# Editing a minibinder against a Sphingomonadales AIG2-like protein

The target is a gamma-glutamylcyclotransferase AIG2-like domain-containing protein from Sphingomonadales, possibly one domain of it: MRLFAYGVLNRELAKGRAAELIAPLDEGRPATVRGTLYGLRGPDGGWYPILLPDAEGGTVHGMLHDASGVDWPAMDDFEDAHDGPDAEYARRELTVALGEGTATSGFAYCYVRDLPGDAEPIPGGHFGTWLRESGRSAIMGRD

The starting design is a 64-residue minibinder: SKLEELRKILGEEKFREGIKKIEERYLQDYSEEERRRILENAVEDYLALGMTPEEILRRMKGRF

On the target, the site combines a nonpolar patch around Ala18, Phe78 and Met140, an aromatic group of Tyr6, Tyr48 and Tyr89, and a loop containing Pro43. Several acidic residues lie among them, including Glu79, Asp80 and Asp118. The starting binder meets this surface with helices 2, 3 and 4, the loop after helix 2, and its C-terminal tail. All structures and outcomes here are computed predictions, with no binding measurements behind them.

Variant 1. The starting design, as the current lead, receives R58M and F64D. Binder Arg58 lies against target Glu88 and Arg113, while binder Phe64 rests on target Val8, Leu9, Ala18 and Phe78. The variant ranks worse and is dropped. It cannot be placed reliably on the target. A carboxylate probably suits the nonpolar patch poorly, although either edit could be responsible.

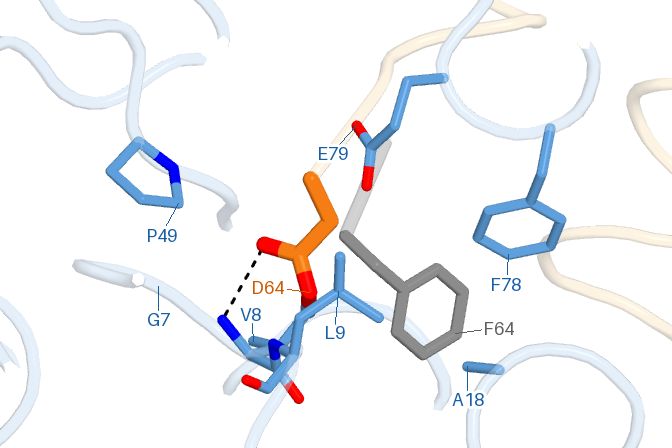
F64D, with the old side chain in gray, the new one in orange, and target residues including Val8, Leu9, Ala18 and Phe78 in blue. Only one of the repeated predictions is pictured each time, with dashes for its possible hydrogen bonds; only those that persist from model to model count as bonds in the text.

Variant 2. The edits are Y26R and R59E. Binder Tyr26 touches target Ile139 and Met140. Binder Arg59 contacts target Leu40, hydrogen-bonds to the Arg41 backbone and forms a salt bridge with Asp118. The predicted effect is negative, so neither edit is kept. No dependable pose emerges, but glutamate may repel target Asp118, and arginine may be a poor partner for the two nonpolar residues.

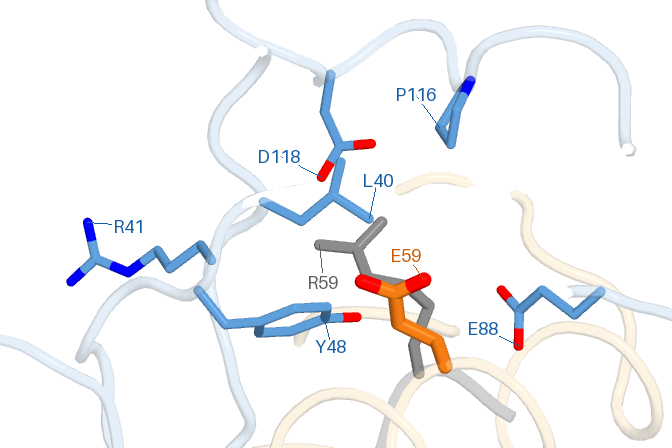
R59E laid onto the earlier design's pose, near target Leu40, Arg41 and Asp118.

Variant 3. K21R and F64R introduce two arginines. Binder Lys21 forms salt bridges with target Asp77 and Asp80, and binder Phe64 occupies the nonpolar patch. Predicted binding is essentially unchanged, and the current lead stays. The variant's placement is uncertain. Arginine preserves the charge at position 21, but the contacts do not explain why the loss of Phe64 is tolerated.

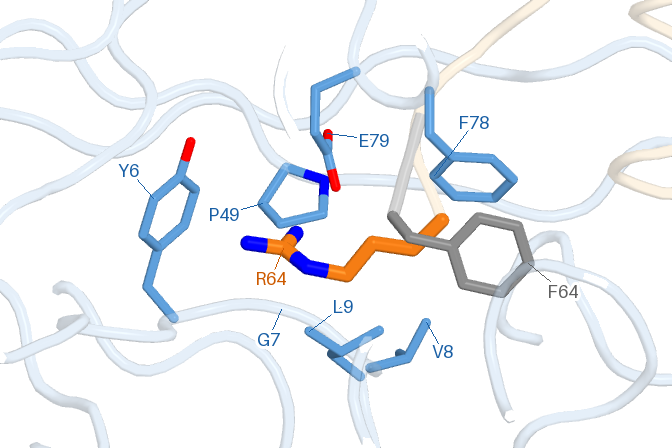
F64R among target Tyr6, Val8, Phe78 and Glu79.

Variant 4. K21N is paired with R63D. Binder Lys21 faces the two target aspartates. Binder Arg63 sits against target Tyr6, Tyr48 and Tyr89, hydrogen-bonds to Tyr6 and the Pro49 backbone, and pairs with Glu79. The combination is predicted to be damaging and is discarded. New contacts cannot be assigned with confidence. Removing two positive charges and adding a negative one plausibly works against this acidic surface.

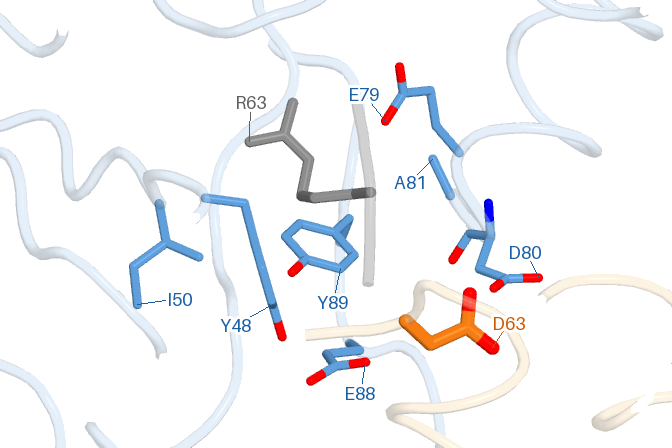
R63D laid onto the earlier design's pose, near target Tyr48, Glu79, Asp80 and Tyr89.

Variant 5. R25F and F64L alter two neighbors of target Phe78. Binder Arg25, in helix 2, touches that residue and hydrogen-bonds to its backbone, while binder Phe64 reaches it from the tail. The variant ranks better and becomes the current lead. Phe25 keeps the contact without the hydrogen bond, and Leu64 touches target Ala18 and Phe78. Binder Ile22 and Arg59 gain contacts with target Pro43 and Tyr48, respectively, while binder Arg63 loses its packing against target Tyr6. A better nonpolar fit around Phe78 may explain the gain, which belongs to the pair.

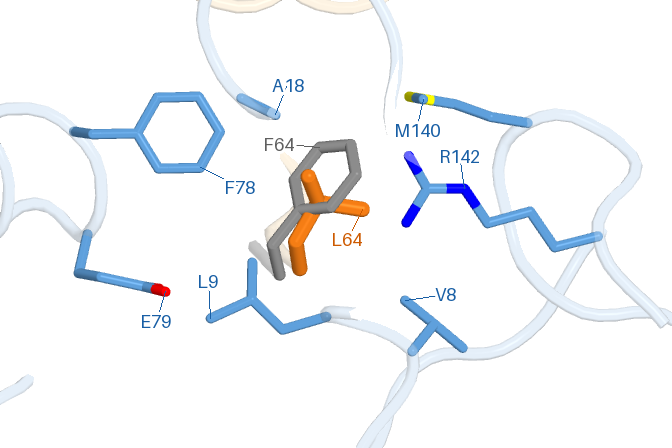
F64L among target Val8, Leu9, Ala18 and Phe78.

Variant 6. E54S replaces a glutamate in binder helix 4 that has no persistent contact with the target. Predicted binding is reduced, so Glu54 stays. Serine makes no consistent contact either, leaving the result unexplained by the interface. Its lower helix propensity is one possible cause.

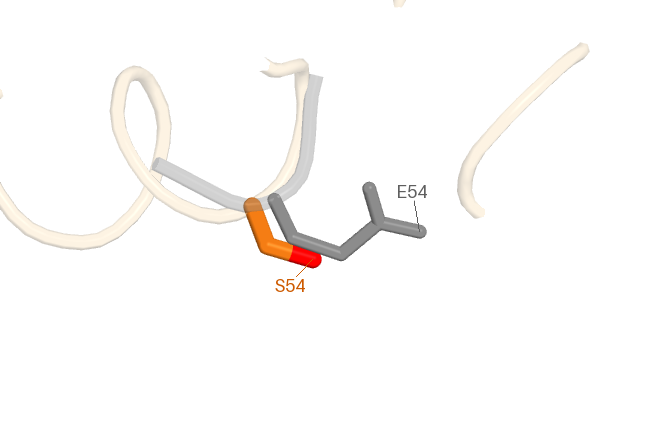
E54S, with no target residue close enough to be drawn.

Variant 7. L64A shortens the binder's terminal side chain, which touches target Ala18 and Phe78. The edit is predicted to be tolerated, with no clear gain, and is not carried forward. Ala64 lies against target Tyr6 and Tyr89, and its backbone hydrogen-bonds to target Val8 and Glu79. Binder Arg63 gives up its hydrogen bond to target Tyr6 and engages Glu79 more closely. The tail appears to rearrange in a way that offsets the lost packing.

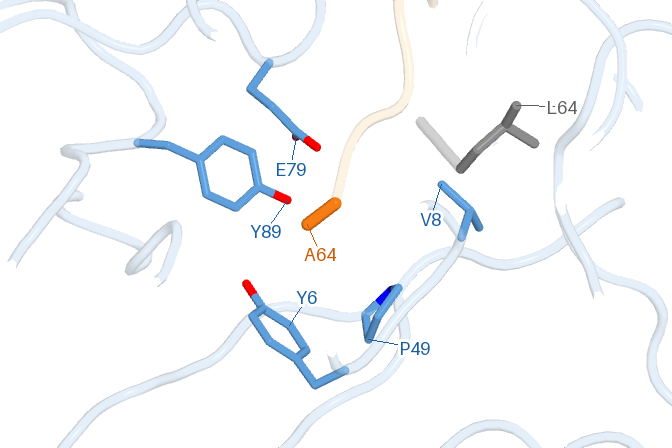
L64A, with the old binder laid onto the new pose, near target Tyr6, Val8, Glu79 and Tyr89.

Variant 8. R59W and R63V replace the binder arginines that form salt bridges with target Asp118 and Glu79, respectively. Both also lie against target Tyr48. This variant ranks far worse and is set aside. It has no reliable pose. Neither replacement can supply a positive charge or arginine's array of hydrogen bonds, which suggests that at least one of these arginines is an important anchor.

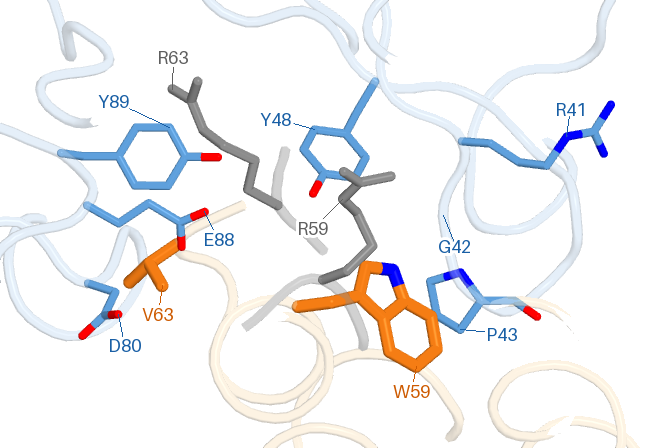
R59W and R63V laid onto the earlier design's pose, near target Arg41, Tyr48, Asp80 and Tyr89.

Variant 9. The edits are F25V and R58Q. Binder Phe25 rests on target Phe78, and binder Arg58 lies by target Glu88 and the like-charged Arg113. The predicted effect is negative, and the current lead stands. The new interface is unresolved. Valine may be too short to reach Phe78, and any relief of repulsion at position 58 seems not to compensate.

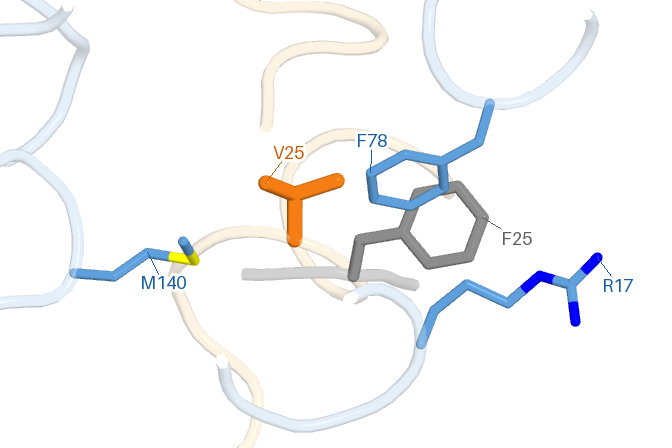
F25V near target Arg17, Phe78 and Met140.

Variant 10. K21V accompanies M60F. In the current lead, Lys21 hydrogen-bonds to the backbone of target Asp77, and Met60 only grazes target Pro43. Predicted binding is reduced, and both edits are dropped. Phe60 does settle against Pro43, but Val21 has no lasting partner on the target. The lost polar contact, or valine's poor fit to a helix, may outweigh the added packing.

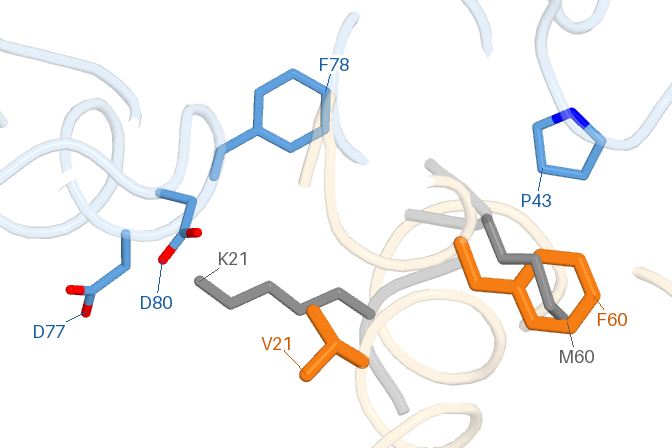
K21V and M60F with target Pro43, Asp77, Phe78 and Asp80.

Variant 11. L64W puts tryptophan in place of the binder leucine that touches target Ala18 and Phe78. The edit is predicted to be damaging, so leucine remains. No trustworthy placement is found. Since alanine is tolerated here, the likeliest reading is that the rigid indole is too bulky for the space.

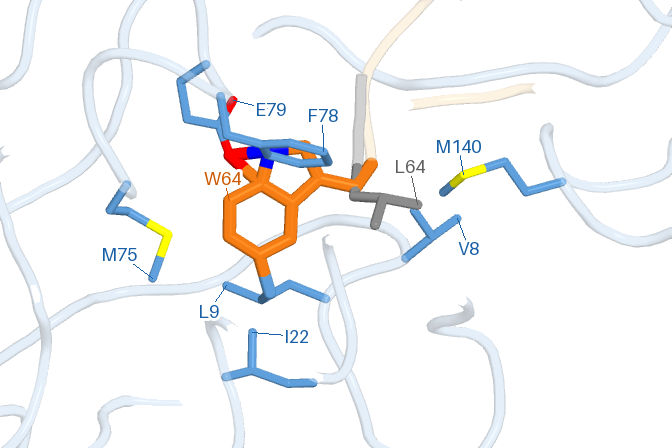
L64W among target Val8, Leu9, Ile22, Met75 and Phe78.

Variant 12. F25V is combined with Y46W. Binder Phe25 contacts target Phe78. Binder Tyr46, in helix 3, touches target Pro43 and hydrogen-bonds to the backbones of Arg41 and Gly42. The variant ranks worse and is not retained. Its pose is uncertain. Tryptophan lacks the hydroxyl that probably makes those bonds, but valine at position 25 could equally account for the loss.

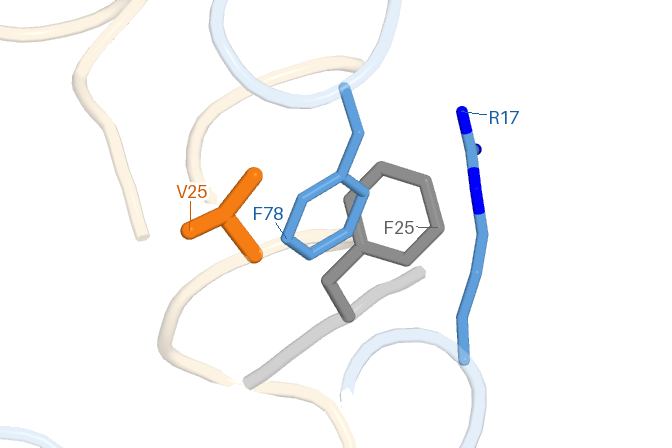
F25V near target Arg17 and Phe78.

Variant 13. F25M alone exchanges the binder ring lying on target Phe78 for a flexible nonpolar chain. Predicted binding is reduced, and Phe25 stays. Although the new contacts cannot be read reliably, this single edit suggests that nonpolar character is not enough here. The flat aromatic surface probably matters.

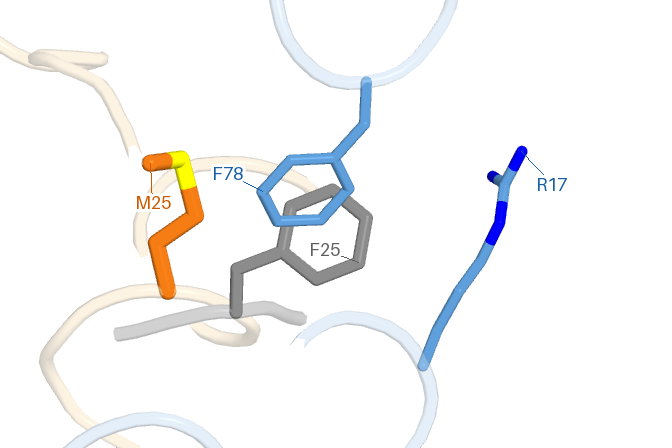
F25M near target Arg17 and Phe78.

Variant 14. Y26V and D29F change binder helix 2 and the following loop, where Tyr26 touches target Met140 and Asp29 just brushes target Lys15. The pair is predicted to be advantageous, and the variant becomes the current lead. Val26 contacts target Pro43 and Ile139, and Phe29 lies against target Leu13 and Lys15. Binder Tyr30 now hydrogen-bonds to target Asp44, and binder Ile38 reaches target Pro43. Meanwhile, binder Ile22 leaves Pro43, and binder Arg59 leaves target Tyr48. Together the edits may reseat this segment against the target's Pro43 loop while adding nonpolar surface.

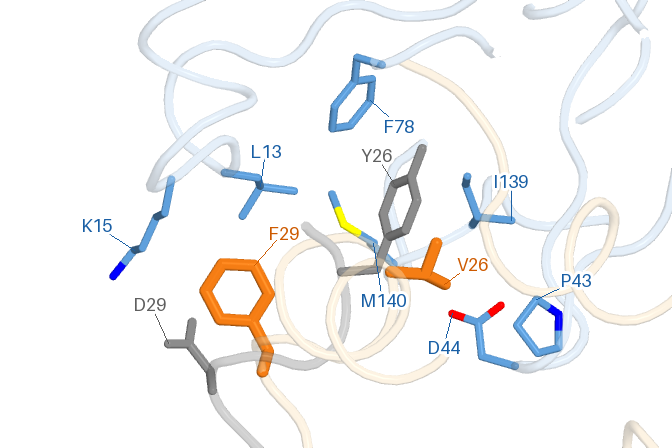
Y26V and D29F with target Leu13, Lys15, Pro43, Asp44, Ile139 and Met140.

Variant 15. I22V removes one methyl group from a residue in binder helix 2 that now has no stable target contact. Predicted binding is greatly improved, and this becomes the current lead. Val22 itself only skims target Pro43. Elsewhere, binder Tyr30 gains a hydrogen bond to the backbone of target Gly141, and binder Arg59 regains target Tyr48, adding a hydrogen bond from its own backbone. Binder Phe29 and Arg58 lose their packing against target Leu13 and Arg113, respectively. The benefit is probably indirect, with the smaller side chain letting the helices settle differently.

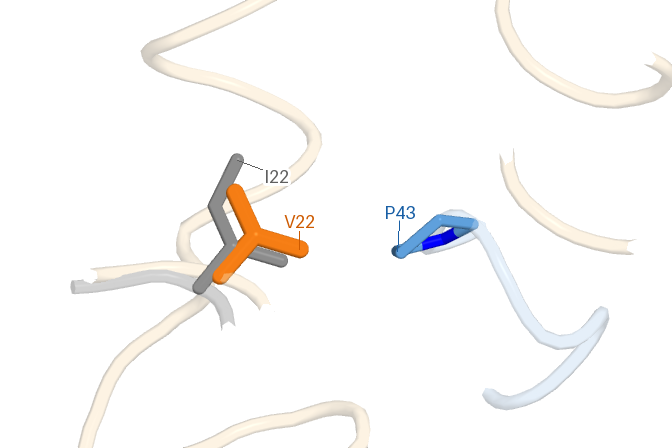
I22V near target Pro43.

Variant 16. D45N and L49F both fall in binder helix 3, where Asp45 makes slight contact with target Arg41 and Leu49 lies against target Asp118. The predicted effect is strongly negative, and neither edit is kept. Asn45 has no consistent target contact, while Phe49 still touches Asp118. Helix 2 gains some contacts, but binder Tyr30 loses its bond to target Gly141, and binder Arg59 its packing against target Tyr48. Lost attraction to Arg41 or crowding by the ring may contribute, though the contacts do not fully explain so large a drop.

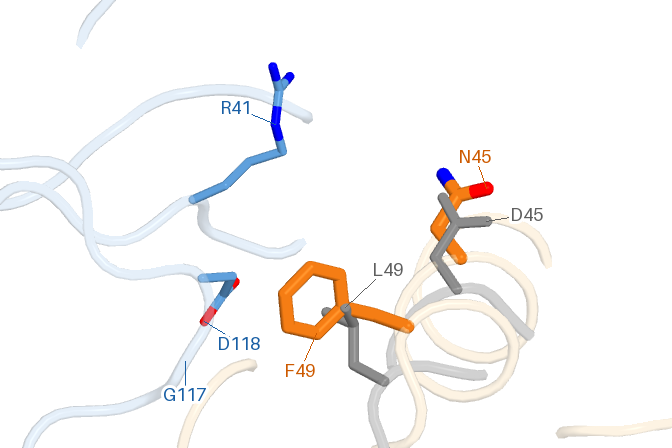
L49F and D45N near target Arg41, Gly117 and Asp118.

The best design overall is variant 15, which carries I22V, R25F, Y26V, D29F and F64L. It ranks far better than the starting design, and its interface is predicted with confidence.

Its sequence is: SKLEELRKILGEEKFREGIKKVEEFVLQFYSEEERRRILENAVEDYLALGMTPEEILRRMKGRL

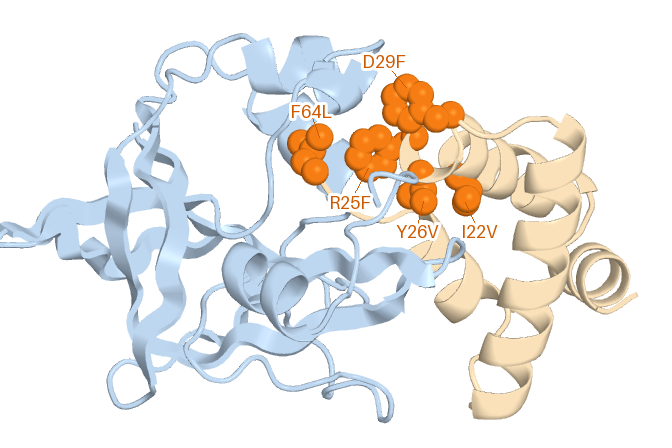
The whole final complex, with the target in pale blue, the binder in pale orange, and side chains that differ from the start as orange spheres.

The predictions favor a binder that covers the target's nonpolar patch with side chains of suitable shape. At binder position 25 they favor phenylalanine, which in the final model contacts target Leu13, Ala18, Phe78 and Met140. At position 64, leucine fits among target Ala18, Leu21, Ile22, Met75, Phe78 and Glu79, and alanine is tolerated in an earlier lead. Arginines at binder positions 59 and 63 appear to serve as anchors, each pairing with a target carboxylate while lying against tyrosine.

Around the target's Pro43 loop, the favored arrangement has compact nonpolar residues (binder Val26, Ile38 and Ala42) beside hydrogen-bonding tyrosines (binder Tyr30 and Tyr46). The evidence for Val26 comes jointly with Phe29, whereas valine at position 22 is favored in its own right despite minimal contact.

The predictions argue against methionine at binder position 25, serine at 54 and tryptophan at 64. On the weaker evidence of paired edits, they also disfavor valine at 25, acidic residues at 59, 63 or 64, and especially replacing both anchoring arginines or combining Asn45 with Phe49.